User: The target is a bacterial DUF2442 domain-containing protein, possibly a single domain of it, and the binder is an antibody Fv.

Target sequence: MIVPKIKTAVVADQNTLVITFDNGEVKQYNISRLLTNEVFSPLKNQAFFKNVKVEPGGYAVYWNDMIDISEYELWKNGISDNSLNA

Starting Fv: VH: EVQLVQSGAEVKKPGASVKVSCKASGYTFTNDTFHWVRQAPGQGLEWIGGILPLADFTYYRRKFQGRVTMTADTSTSTVYMELSSLRSEDTAVYYCARRDTSSTRLIRAFVYWGQGTLVTVSS VL: DVQVTQSPSSLSASVGDRVTITCRSSQSLLYSNGRNRLSWYLHKPGKAPQLLIYDASTRASGVPDRFSGSGSGTDFTLTISSLQPEDFATYYCLQSISLPRTFGQGTKVEIK

What is the site like?

Expert: It combines hydrophobic target residues such as V39, P42, F48, Y62 and M66 with polar N64 and the acids E38, E55, D65, D68 and E71. Numbering runs sequentially along each chain, with no antibody scheme. All structures and binding effects here are computed predictions rather than measurements.

User: Does VH L106I weaken binding?

Expert: Yes, it is predicted to. This CDR-H3 swap moves a side-chain branch closer to the backbone, but neither the variant nor the starting Fv can be placed reliably on the target, so contacts offer no explanation. The start remains the parent, meaning the best design so far.

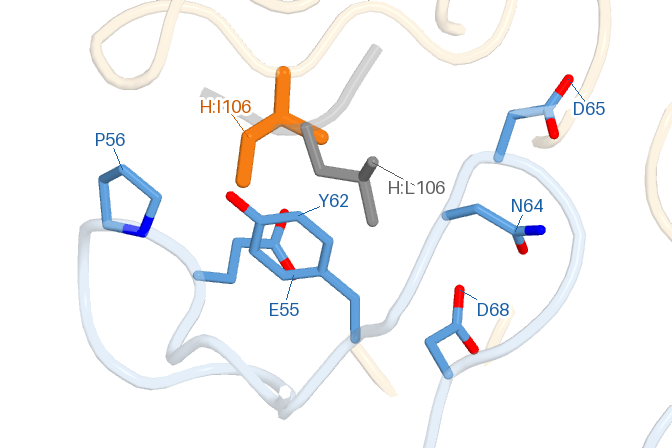
VH L106I near target E55, Y62 and D65, with the old side chain gray, the new one orange and target residues blue. Only one of the repeated predictions is pictured each time, with dashes for its possible hydrogen bonds; the discussion ignores those that don't recur across predictions.

User: Is VL Y31N a favourable change?

Expert: It is predicted to be neutral. Trading this CDR-L1 ring for a small amide leaves the binding geometry just as uncertain, and the parent stays.

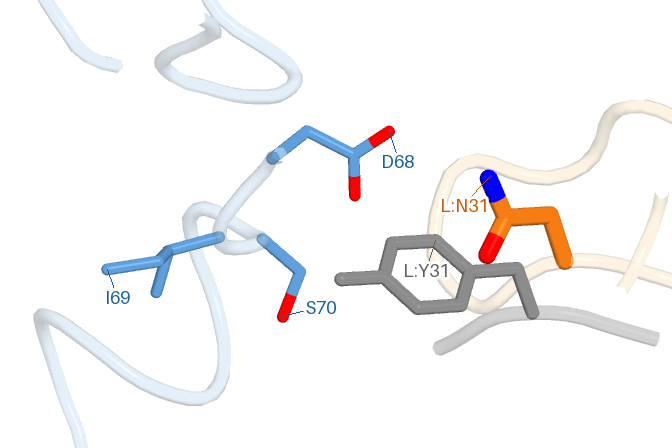
VL Y31N beside target D68, I69 and S70.

User: How would binding shift with VL N33T?

Expert: It would probably strengthen. The model now settles on a definite arrangement, in which this CDR-L1 threonine hydrogen-bonds to target E71 through both backbone and side chain. A hydroxyl suits a carboxylate partner, and the branched side chain may also steady the loop. This variant becomes the parent.

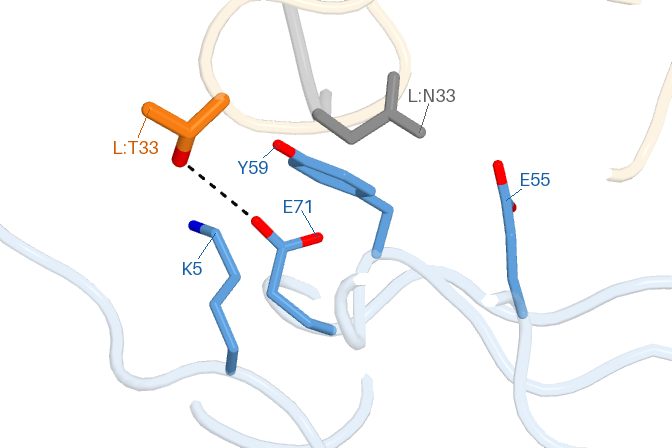
VL N33T with target K5, E55, Y59 and E71.

User: Does VH N31I/L52Y/F57L together with VL Y31L weaken binding?

Expert: Yes, predicted binding falls sharply. In the parent, VH N31 in CDR-H1 rests against target F48 and makes a backbone hydrogen bond to N64. In CDR-H2, VH L52 meets target P42, F48 and N64, while VH F57 covers target E38, P42 and M66. VL Y31 hydrogen-bonds to target E55. The variant has no dependable placement, and no single swap can be blamed. None is kept.

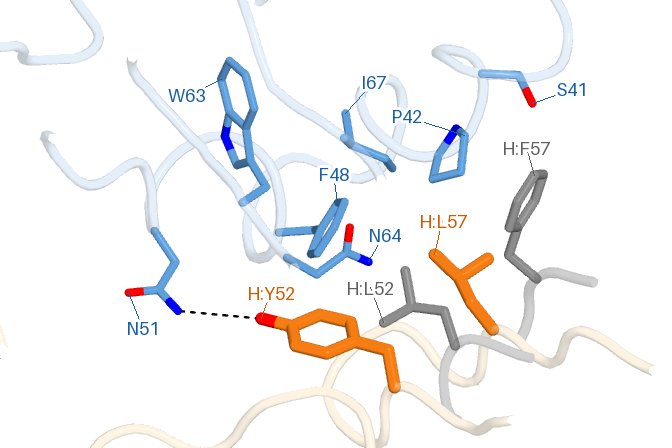
VH L52Y/F57L near target P42, F48 and N64.

User: Is VL Y31N favourable on the current parent?

Expert: No, it is predicted to be strongly unfavourable, so tyrosine stays. VL Y31 now has a hydrogen bond to target E55 that asparagine may be too short to make, and the variant's placement becomes uncertain. The swap was probably neutral earlier because there was no settled interface to disrupt.

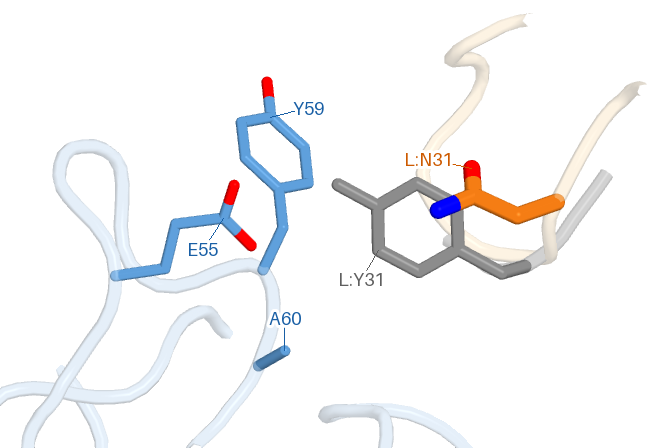
VL Y31N with target E55, Y59 and A60.

User: How would binding shift with VH L106T?

Expert: It would probably not shift. Threonine lies against target E55 and Y62 as leucine does. Nearby VH R108 loses its salt bridge to target E55, with no evident net cost in the model. The parent is unchanged.

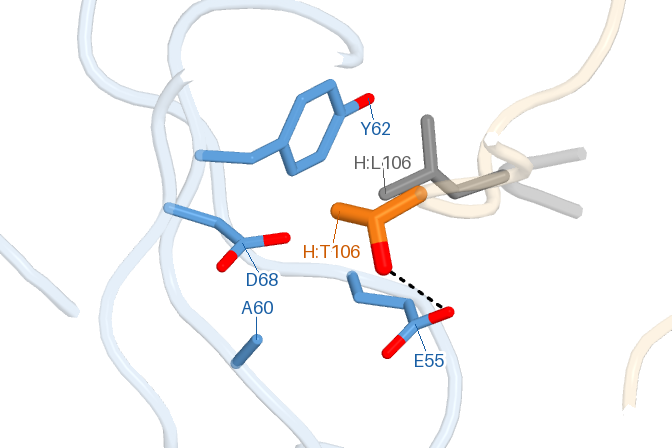
VH L106T beside target E55 and Y62.

User: Does VH F57V with VL Y31S/S32N/T33N weaken binding?

Expert: Yes, it is expected to, and the complex is no longer well defined. The swaps remove the VH F57 ring from target E38, P42 and M66. They also alter three hydrogen-bonding residues: VL Y31 bonds to target E55, VL S32 to target E71 and the target Y59 backbone, and VL T33 to target E71. Their separate costs are unknown, and all are dropped.

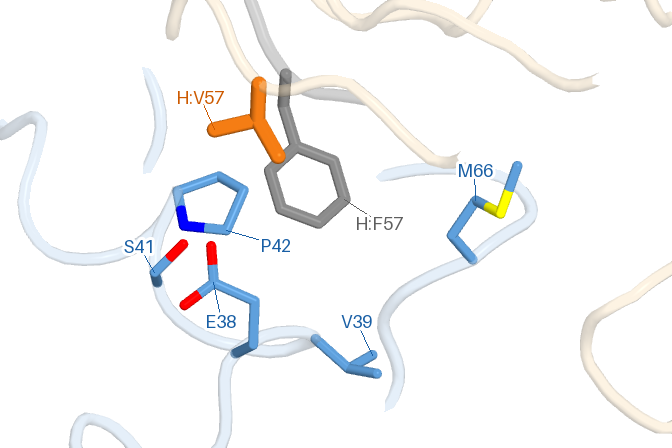
VH F57V near target E38, P42 and M66.

User: Could you say whether VH L52H is favourable?

Expert: It is unfavourable in the prediction. Leucine sits against target P42, F48 and N64, whereas with histidine no reliable complex emerges. A flat, polar ring may fit this largely hydrophobic patch poorly. Leucine stays.

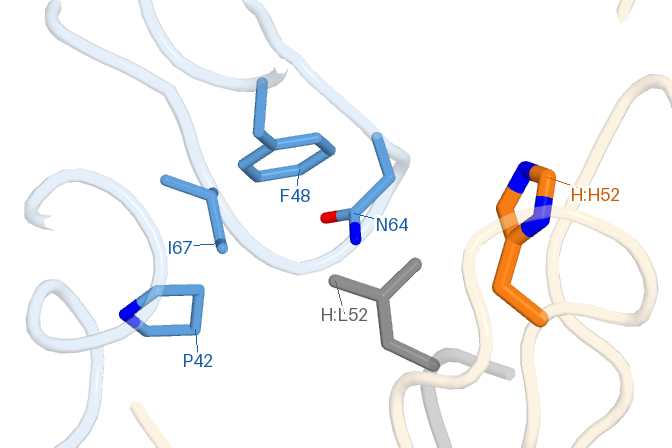
VH L52H among target P42, F48 and N64.

User: What would VH R108N do to binding?

Expert: It would likely weaken it. This CDR-H3 arginine forms salt bridges with target E55 and D68 and lies along D65. Asparagine has neither the charge nor the reach, which plausibly explains why the variant cannot be placed with confidence. It is set aside.

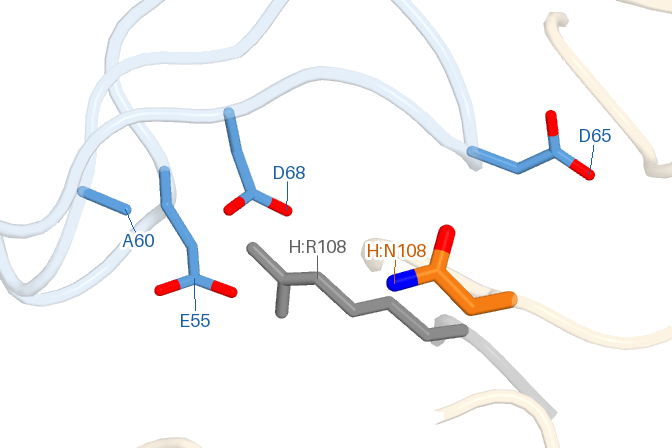
VH R108N with target E55, D65 and D68.

User: Does VH L52I weaken binding?

Expert: No, it greatly strengthens predicted binding. Where leucine touches target P42, F48 and N64, isoleucine contacts M66, and VH T33 gains a hydrogen bond to target N64. The two side chains are equal in size and similarly hydrophobic, so shape probably matters, with the earlier branch letting the loops seat differently. This is the new parent.

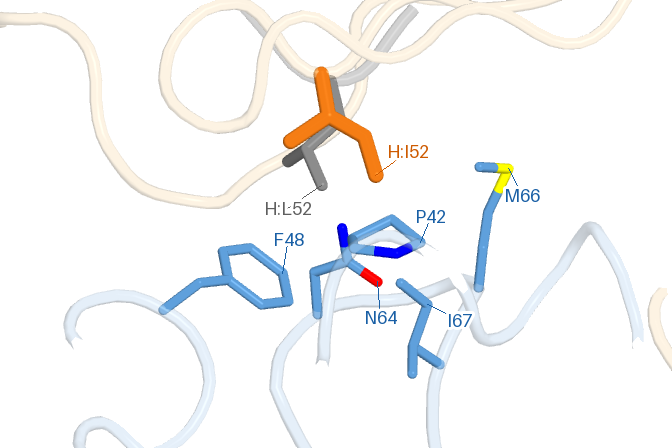
VH L52I near target F48, N64 and M66.

User: Is VH L106T favourable with that swap in place?

Expert: No, the prediction is strongly unfavourable. Threonine keeps leucine's contacts with target E55 and Y62 and adds a hydrogen bond to E55, while VL Y31 picks up target A60. However, VH I52 and VH F57 both lose contact with target M66. That lost packing may outweigh the local gains, and it does not occur when the same swap is made on the earlier parent. The variant is dropped.

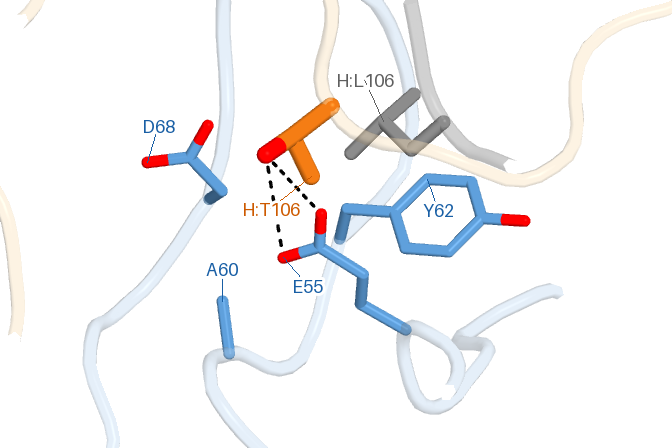
VH L106T with target E55, A60 and Y62.

User: How would binding shift with VL S32Q?

Expert: It is expected to stay about level. Serine only grazes target Y59, S70 and E71 in this parent, while the longer glutamine rests on S70 and Y72. VH I52 also gains target F48, but VL T33 loses its backbone hydrogen bond to target E71. The changes may cancel, and serine stays.

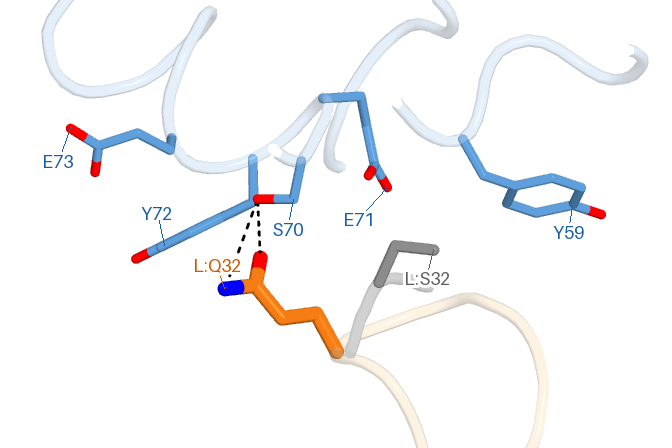
VL S32Q beside target S70, E71 and Y72.

User: Does VH A55V weaken binding?

Expert: No, modelled binding strengthens. Alanine at this CDR-H2 position touches target F48, and valine keeps that contact while reaching N45. Its extra methyl groups probably fill spare room beside the ring. The swap is carried forward.

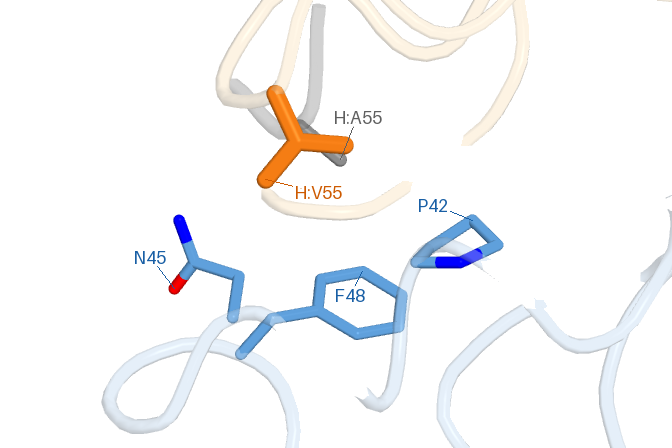
VH A55V with target P42, N45 and F48.

User: Is VH T101I a favourable change?

Expert: It is predicted to be neither favourable nor harmful. Neither residue at this CDR-H3 position makes lasting contact with the target, so the added hydrophobic surface seems to have nothing to engage. The parent keeps threonine.

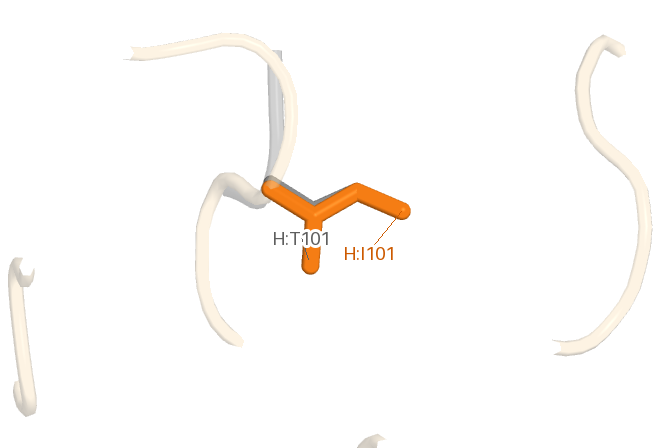
VH T101I, with no target residue close enough to draw.

User: How would binding respond to VH F57L alone?

Expert: It would likely weaken. Phenylalanine spans target E38, P42 and M66, but leucine reaches only P42, and VH I52 loses target M66 too. VH Y59 trades its contact with target E38 for one with M66 and a hydrogen bond to the V39 backbone. That apparently cannot replace the broad ring, which is retained.

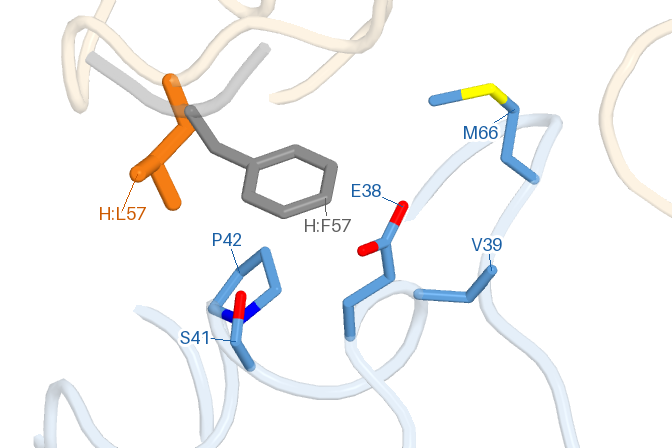
VH F57L near target E38, V39, P42 and M66.

User: Does VH T33V/L54I/T101I/L106I weaken binding?

Expert: No, it is predicted to strengthen it, and all four swaps enter the parent. In CDR-H1, VH T33 hydrogen-bonds to target N64 and D65 and touches M66. The similarly shaped valine gives up those bonds but fits against all three. In CDR-H2, VH I54 reaches target F48, where leucine has no stable contact. VH I106 keeps target E55 and Y62 and adds N64 and D65, while VH I101 still has no steady partner.

Broader packing is a plausible cause, but no swap can be credited individually. On earlier parents, VH T101I alone is predicted to be neutral and VH L106I alone harmful.

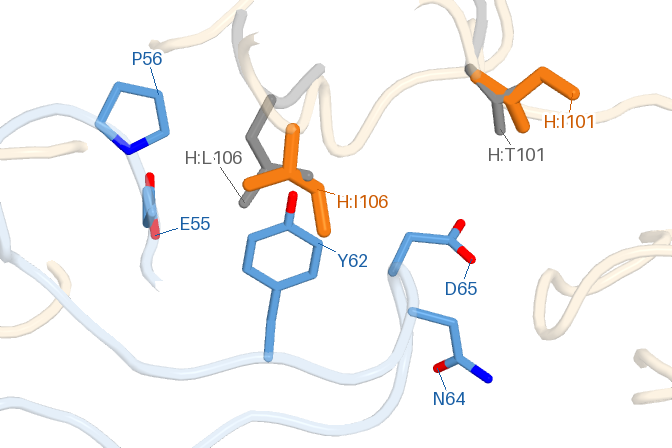
VH T101I/L106I with target E55, Y62, N64 and D65.

User: Could you say whether VL Y31F is favourable?

Expert: It looks neutral in the model. In this parent, tyrosine lies against target D68 and S70, hydrogen-bonding to D68 and the S70 backbone. Phenylalanine loses those bonds but covers D68, I69 and S70, suggesting that the ring matters more than its hydroxyl here. Tyrosine stays.

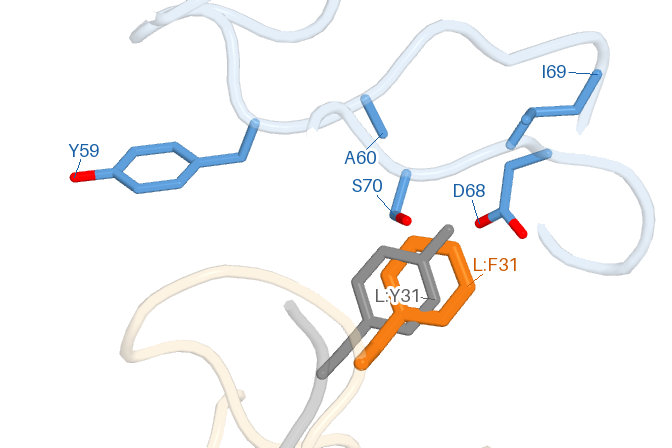
VL Y31F beside target D68, I69 and S70.

User: How would binding shift with VH R108L?

Expert: It is expected to weaken. Leucine preserves the contact with target D65 but loses the salt bridges to E55 and D68, and VH I106 comes away from target N64. A close approach of like charges between VH D32 and target D65 also disappears, but that apparently does not repay the lost ion pairs. Arginine stays.

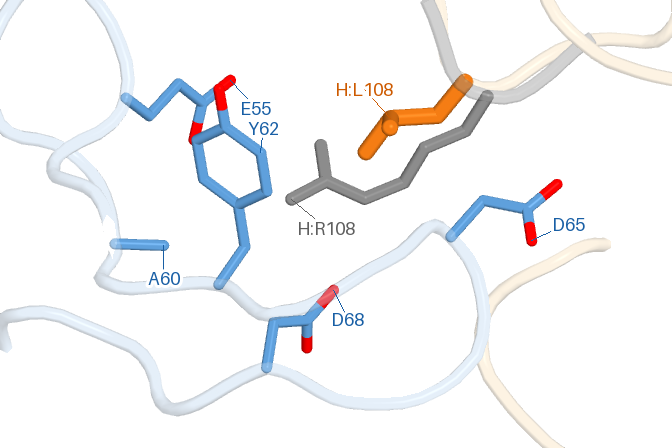
VH R108L among target E55, D65 and D68.

User: Which design is best overall?

Expert: It is the one carrying VH T33V/L52I/L54I/A55V/T101I/L106I and VL N33T. Its predicted binding is far better than the start's, and its interface is modelled with confidence.

Final Fv: VH: EVQLVQSGAEVKKPGASVKVSCKASGYTFTNDVFHWVRQAPGQGLEWIGGIIPIVDFTYYRRKFQGRVTMTADTSTSTVYMELSSLRSEDTAVYYCARRDISSTRIIRAFVYWGQGTLVTVSS VL: DVQVTQSPSSLSASVGDRVTITCRSSQSLLYSTGRNRLSWYLHKPGKAPQLLIYDASTRASGVPDRFSGSGSGTDFTLTISSLQPEDFATYYCLQSISLPRTFGQGTKVEIK

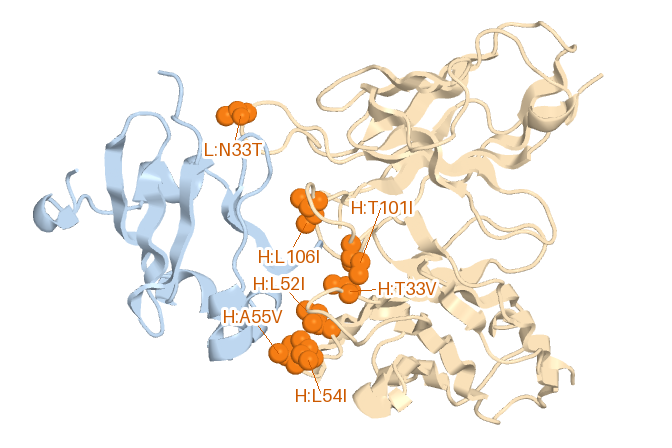
The whole final complex, with the target pale blue, the binder pale orange and side chains that differ from the start as orange spheres.

User: What does this target want from a binder?

Expert: The predictions favour closely fitted hydrophobic side chains over target P42, F48 and M66: isoleucine at VH 52, valine at VH 55 and phenylalanine at VH 57. VH V33, I54 and I106 extend the packing, though their support comes only from a combined variant.

The acidic part of the site favours positive charges and hydrogen-bond donors. VH R108 pairs with target E55 and D68, and VL T33 bonds to target E71 and K5. VL R35 and R37 also form salt bridges, to target E55 and D68 respectively, but no variant tests them. VL 31 suits an aromatic ring, either tyrosine or phenylalanine.

The predictions argue against removing the charge at VH 108, putting histidine at VH 52, or shrinking the rings at VH 57 and VL 31 once the interface has formed. Threonine at VH 106 is neutral on one parent and very costly on another, so a tolerated swap needs checking again whenever the interface changes.